The target is a DNA starvation/stationary phase protection protein from Ignavibacteria, a member of the ferritin-like Dps family. The site is almost entirely helical, and it combines a strongly acidic stretch with a surface of methionines, tyrosines, glycines and polar residues.

Target sequence: MSQANARIAALLTDILADQHVIYMKARNYHWNITGPHFFALHTKFEEIYTLFADQIDEVAERIRTFGEKVPGTMVELVNKSSLTEDPDVNGSESKMAGNLADDLSKLAAKMEKSAMEMQNEFQDEVTAGMLYGYAQGFEKDVWMLKSFLA

The starting design is a three-helix minibinder of 92 residues: MSELVAIAKEAARISQRYASAMTREDRQALYQLIGPELGFIRRLLEALEEARSSGDSERARELERQIEAARRTLRAKVQAFGEEVERRKRRQ

Predicted complex (target, then binder):
């Protein structure tokens, strides 16, 4: 495997770890949300983790095309992630929506930065295009969650 | 290559218009469609930088025209792909 492929796979693995933390947070919030806006948030959190399940598979499969194995344990993924799980199952609607919006913003920024490196250093326009697409989609989700908090 | 990043983001913005209609297989096909076009544009941008550094103004202007044509082709391909995906979904 080329050194470029190893670096691209490492960047994607870092993203994959964050994706799992957000996936689990969205599921946690979907299960545990209470409050006057329950119906809307319950549905929105489900939409997010459903999207993440699909994108997780896409990223993992892309890592495999570079000849690298994918981390498969929850402990490894959580430890690799730069994001933090939320053990508070009694958080307010505002806390849950805000935490998820912040995480999506951080992941979008990481995806864009990684995509720029893939283009500029390794000319991997395909992988970069994937990440830009994800980040662009998160901008809408962040806007919606922040609009709820207004 | 900040120009290439901007061009890639433009393609992503266009594709997001169709995101709700795309399956996983559609997204994979889209990434493979975009990649080679960006690769071609990257090579043109590299040639443009060389022409500008050497003071070859006529070559630089020709490369600028080629880059703009390639950007239009990329946008058209992404648009056509998205419209085909929506046509297929509408029939279902």

Every structure and every effect on binding described here comes from a computer prediction, and none has been measured.

At the start, binder helix 1 lies along target E112, M116, Y132, G133 and Q136. Helix 2 runs from the target's acidic stretch (D54, D57, E58 and E61) past M130 to Q123 and E125. Each trial applies one or more mutations to the best design so far and is compared with that design.

Trial 1 is Q79E, at a helix 3 glutamine that has no regular contact with the target. The variant scores about level with the starting design and is not kept. The glutamate makes no lasting contact either, so the added charge probably sits too far away to matter.

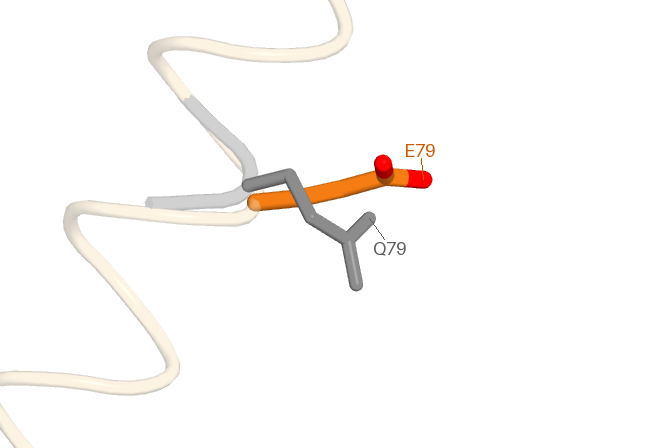
Close-up of Q79E, with the old side chain in gray and the new one in orange; target residues, blue in these close-ups, are too distant to appear here. The close-ups each come from a single predicted structure, whose polar contacts are dashed; the description keeps to bonds found in a majority of the models.

Trial 2 is A8K+Q16M+R27E. On helix 1, A8 rests against target Y132, while Q16 hydrogen-bonds to the backbone of target G133 and touches Q136. On helix 2, R27 forms salt bridges with target D54 and E58. The modelled interface deteriorates sharply, and the binder can no longer be placed reliably. A glutamate at 27 would face like charges, methionine cannot reproduce the glutamine's hydrogen bond, and lysine may be too large for the alanine's space. Any of these could be responsible.

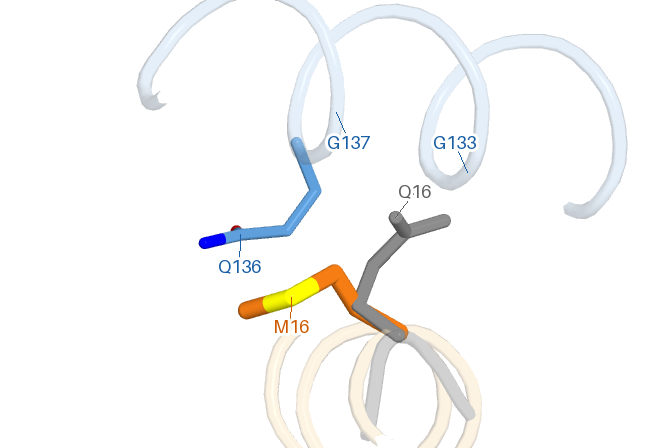
Q16M with target G133, Q136 and G137, the variant overlaid on the earlier design's pose.

Trial 3, I34Q, replaces a helix 2 isoleucine that has no consistent partner on the target. It scores above the starting design and becomes the best design so far. Q34 only grazes target G129, which hardly explains the gain. A polar side chain may simply suit this edge of the interface better than a hydrophobic one.

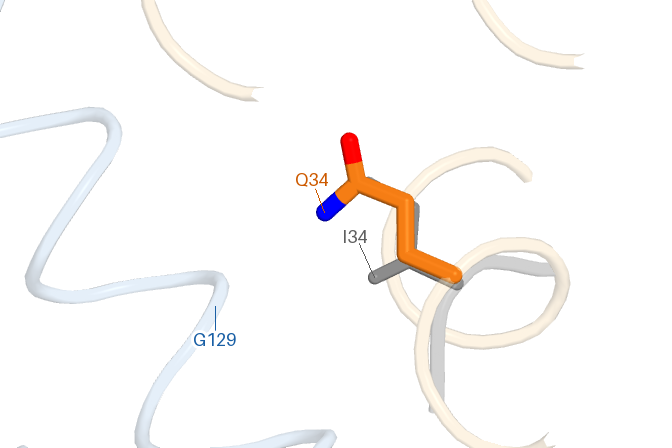
I34Q beside target G129.

Trial 4 is M1R+L4G+V5I+R27H. Near the binder's N-terminus, M1 touches target N120, L4 touches Q119, and V5 sits against M116 and Y132. Binder R27 pairs with target D54 and E58. This combination scores far below the best design so far, and its position on the target is uncertain. Histidine is shorter than arginine and mostly uncharged at neutral pH, so it would be a poor partner for those acids. Glycine could also loosen helix 1, and the effects cannot be separated.

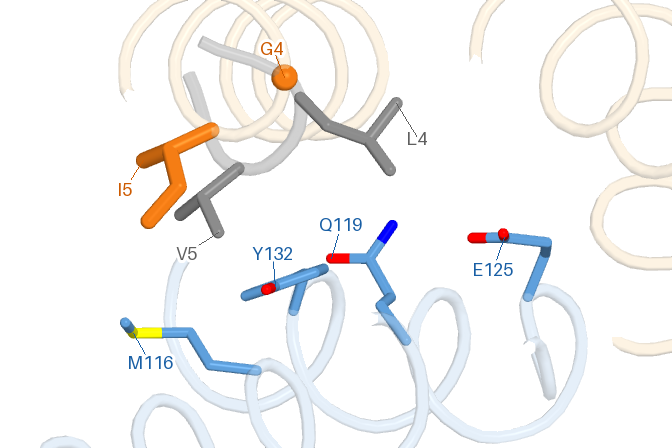
V5I and L4G, overlaid on the earlier design's pose, with target M116, Q119, E125 and Y132.

Trial 5 makes the single mutation V5P, at the valine lying against target M116 and Y132. The modelled interface is essentially as good as before, and the mutation is not adopted. Proline keeps both partners. Elsewhere, binder K9 gains packing against target E112 and a salt bridge to E139, binder Y31 gains a hydrogen bond to target E58, and binder Q16 loses touch with target G137. Proline usually disrupts helices, but it is probably tolerated this near the start of one, where backbone NH groups are less needed for helical hydrogen bonds.

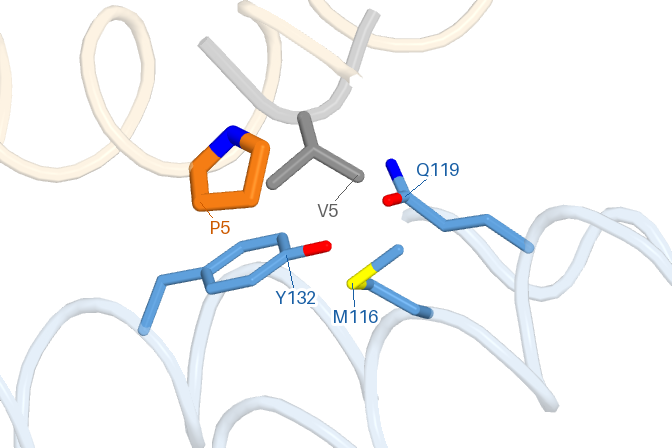
V5P with target M116, Q119 and Y132.

Trial 6 is K9R, at a helix 1 lysine that forms a salt bridge with target E112 and leans on Y132. The variant scores far below the best design so far, with no dependable placement on the target. The charge is unchanged, so perhaps the bulkier guanidinium group fits poorly in this particular design, but there are no reliable contacts to test that idea against.

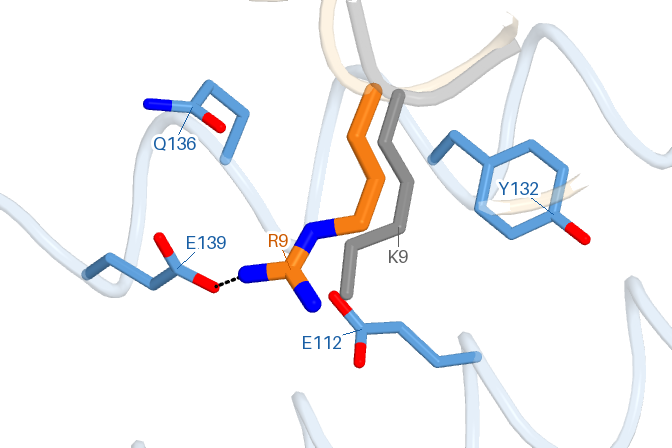
K9R with target E112, Y132, Q136 and E139.

Trial 7, V5P+R13A+S15G, lies wholly in helix 1. V5 contacts target M116 and Y132, R13 lies against target Q136, and S15 has no regular partner. There is no appreciable change in how the design scores, so none of these is carried forward. P5 keeps the valine's contacts and adds target E112, A13 just brushes Q136, and G15 remains uninvolved. Binder R42 picks up target Q119, while binder Q16 loses G137. The long side chain at 13 appears dispensable.

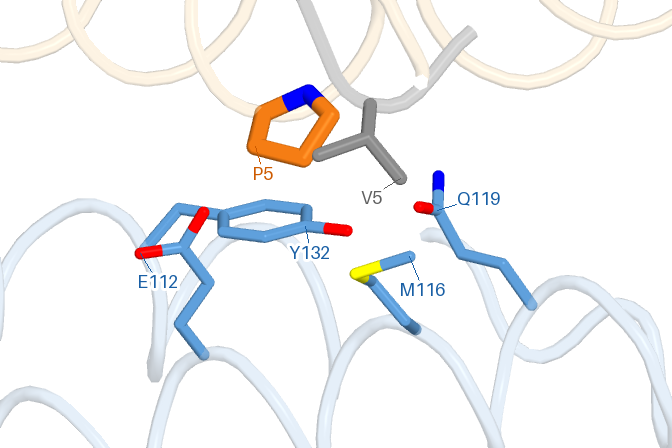
V5P with target E112, M116, Q119 and Y132.

In trial 8 the mutations are K9R+R24K+G35R. Binder K9 contacts target E112 and Y132. On helix 2, R24 forms salt bridges with target D54, D57 and E61 and also lies against E58, while G35 lightly touches E125 and V126. The modelled interface deteriorates severely, leaving no trustworthy pose. K9R alone did as much in this background, so little can be said about the others. In principle, lysine spans a cluster of acids less readily than arginine, and a large residue at 35 could crowd the target.

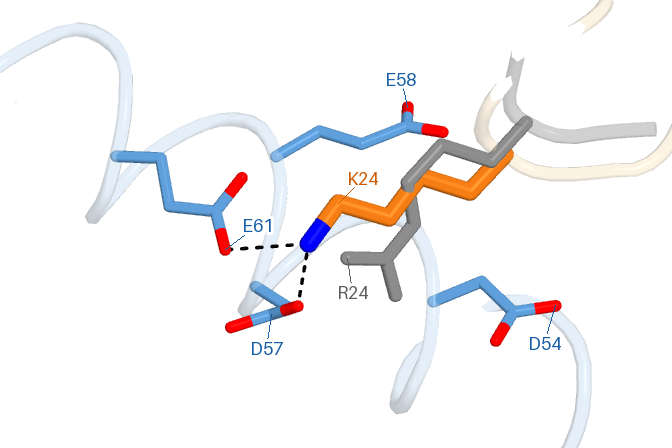
R24K with target D54, D57, E58 and E61.

Trial 9 is Q28A+Q32M+L38K+G39A, all on helix 2. Q32 rests on target V126 and L38 on E125, while Q28 and G39 make glancing contact with target E58 and E125, respectively. The result scores far below the best design so far, and the prediction does not settle on a binding mode. Although lysine near E125 looks complementary in charge, it may sacrifice the leucine's packing, and even an added methyl group at 39 may lack room. No single mutation can be blamed.

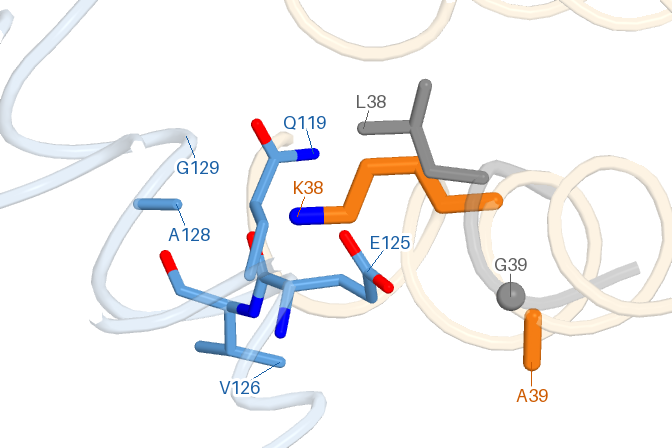
L38K and G39A, overlaid on the earlier design's pose, with target Q119, E125, V126, A128 and G129.

Trial 10, S2K, changes a serine in the binder's N-terminal loop that does not engage the target. It scores about the same and is left out. The lysine finds no stable partner either, which probably accounts for the lack of effect.

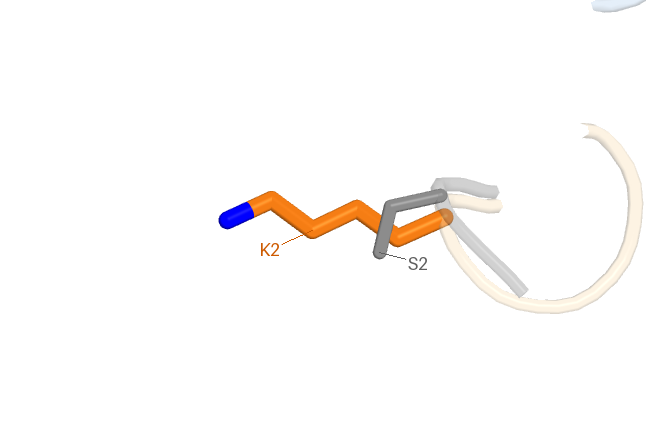
S2K, with no target residue near enough to be drawn.

Trial 11 is K9R+R13A+Y31W. Binder K9 contacts target E112 and Y132, R13 touches Q136, and Y31, on helix 2, lies over G129 and M130. The modelled interface improves, and all three mutations join I34Q in the best design so far.

R9 keeps the salt bridge to target E112 and the contact with Y132, and both R9 and A13 form backbone hydrogen bonds with target Q136. W31 fits against target E58, M130 and Y134, while binder R42 gains a hydrogen bond to the backbone of target Q119. The larger indole ring plausibly covers this patch more fully than tyrosine does, though this trial alone cannot assign the credit. Context evidently matters, since K9R was very damaging on its own.

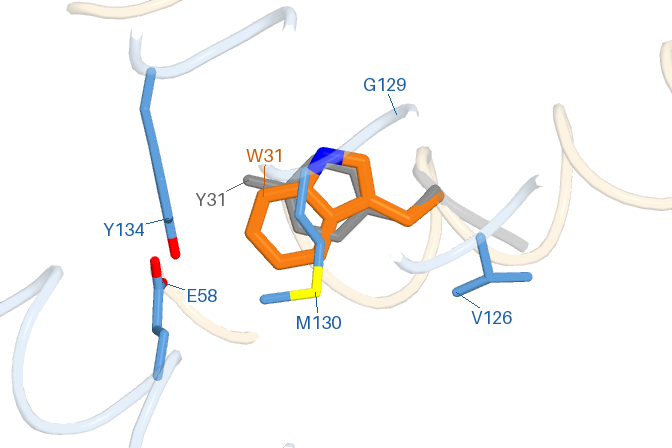
Y31W with target E58, V126, G129, M130 and Y134.

Trial 12 is A47G, at a helix 2 alanine with no persistent target contact. The variant scores on a par with the best design so far and is not retained. G47 also stays out of the interface. The hydrogen bond from binder R42 to target Q119 disappears, which suggests that this bond is not decisive by itself.

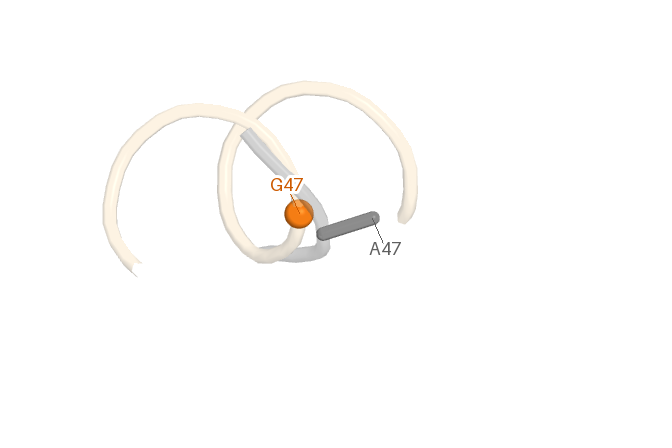
A47G, with no target residue within drawing distance.

Trial 13 combines R9W+Q16K+R27K. Binder R9 engages target E112, Y132 and Q136, Q16 contacts the G133 backbone and Q136, and R27 bridges to D54 and E58. The variant scores below the best design so far, and it docks differently. W9 now lies against target K140 and W143, K16 has no consistent partner, and K27 pairs only with E58. Losing polar contacts on both helices may let the binder shift, with the tryptophan finding another surface to cover.

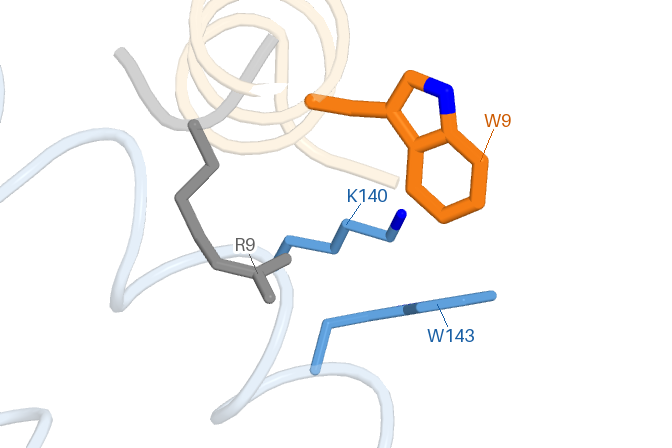
R9W with target K140 and W143, the earlier binder overlaid on the variant's pose.

Trial 14 is R27L alone, at the arginine paired with target D54 and E58. A large deterioration of the modelled interface follows, and no reliable pose remains. Leucine is comfortable in a helix but cannot form salt bridges, so the likely cause is the loss of a positive partner for those acids. That reading also fits the combinations containing glutamate, histidine or lysine here, of which only the one with lysine kept a defined pose.

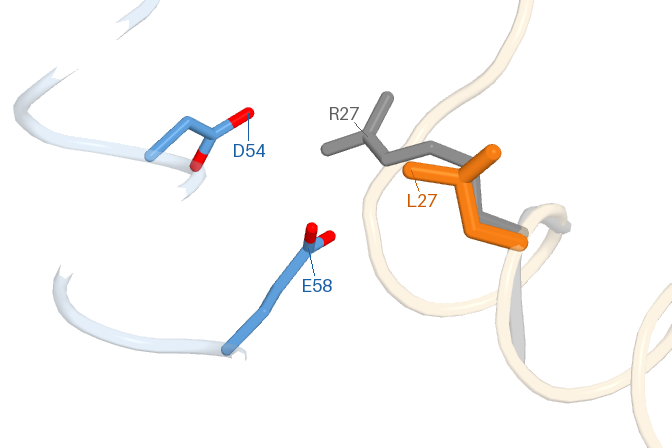
R27L with target D54 and E58, the variant overlaid on the earlier design's pose.

Trial 15 is L4M+A12G+R24A. Binder L4 skims target Q119 and E125, A12 sits against Y132, and R24 forms salt bridges with D54 and D57 while touching E58. The design scores far below the best design so far and cannot be docked with any certainty. Removing an arginine from the acidic stretch is a plausible cause, but glycine at 12 would also give up packing and could weaken helix 1.

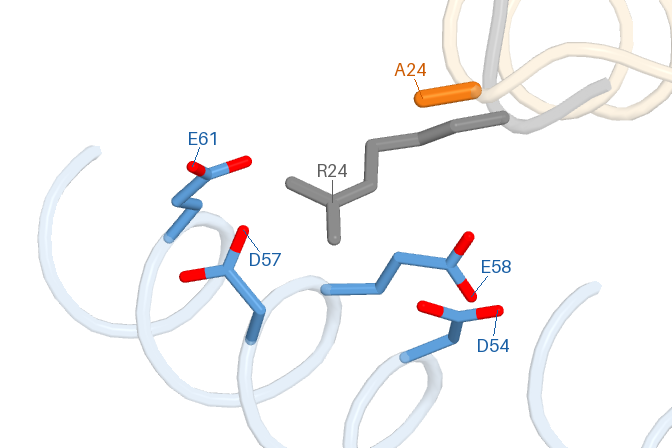
R24A with target D54, D57, E58 and E61.

Trial 16, W31Y, restores tyrosine where the tryptophan contacts target E58, M130 and Y134, leaving binder R9 and A13 in place. The modelled interface deteriorates greatly. Y31 holds on to M130 alone, and binder R42 loses its hydrogen bond to target Q119. This isolates position 31: in this background the predicted binding depends heavily on tryptophan, probably because its broader ring reaches both E58 and Y134.

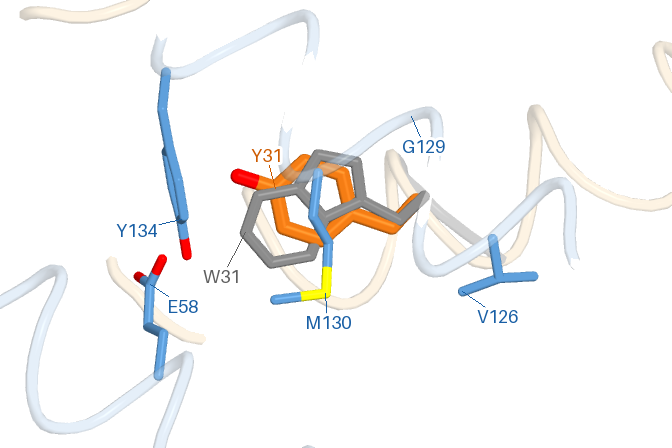
W31Y with target E58, V126, G129, M130 and Y134.

Trial 17 is S2K+V5P+P36K+V85A. Binder V5 touches target M116, whereas S2 in the loop, P36 in helix 2 and V85 in helix 3 have no regular target contacts. This variant scores above the best design so far, and all four mutations are kept. P5 still touches M116, the other new residues stay out of the interface, and binder A13 now packs against target Q136. The contacts explain little of the gain. S2K and V5P were each neutral in an earlier background, so removing a proline from within helix 2 is an attractive explanation, but no variant isolates it.

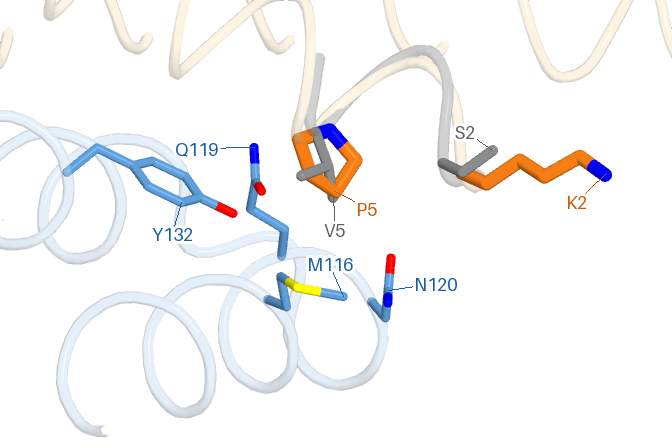
V5P and S2K with target M116, Q119, N120 and Y132.

The best design overall is the one from trial 17. It carries S2K+V5P+K9R+R13A+Y31W+I34Q+P36K+V85A, scores far above the start, and has a confidently predicted interface.

Final sequence: MKELPAIAREAAAISQRYASAMTREDRQALWQLQGKELGFIRRLLEALEEARSSGDSERARELERQIEAARRTLRAKVQAFGEEAERRKRRQ

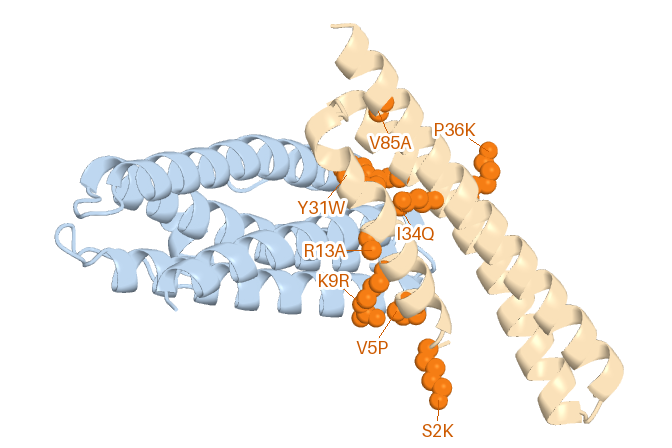
The whole final complex, with the target in pale blue, the binder in pale orange, and side chains that differ from the start as orange spheres.

For this target, the predictions favor a binder whose helix 2 offers arginines to the acidic stretch and a large aromatic ring to the patch beside it. The clearest evidence is for binder R27, paired with target D54 and E58, and binder W31, against target E58, M130 and Y134. Binder R24, paired with target D54 and D57, probably matters too, although it was only changed in combinations. Further along, the best design sets Q32 against target V126, L38 against E125, and R42 against Q119, Q123 and E125, none of them tested alone. Glutamine is preferred to isoleucine at binder position 34.

On helix 1, the favored design has compact residues against the target: P5 on M116 (valine did about as well when compared directly), A8 and A12 on Y132, and A13 on Q136. Binder Q16 supplies a hydrogen bond to the backbone of target G133. Position 9 suits a long, positive side chain lying across target Y132, with the caveat that arginine fared well only alongside W31 and A13.

The predictions argue against removing the positive charge at binder position 27 or returning W31 to tyrosine. More tentatively, they disfavor replacing R24 or Q16, resizing the alanines that face target Y132, or changing several target-facing residues of helix 2 at once. Single mutations that stay clear of the target, as at binder positions 2, 47 and 79, make little difference to predicted binding.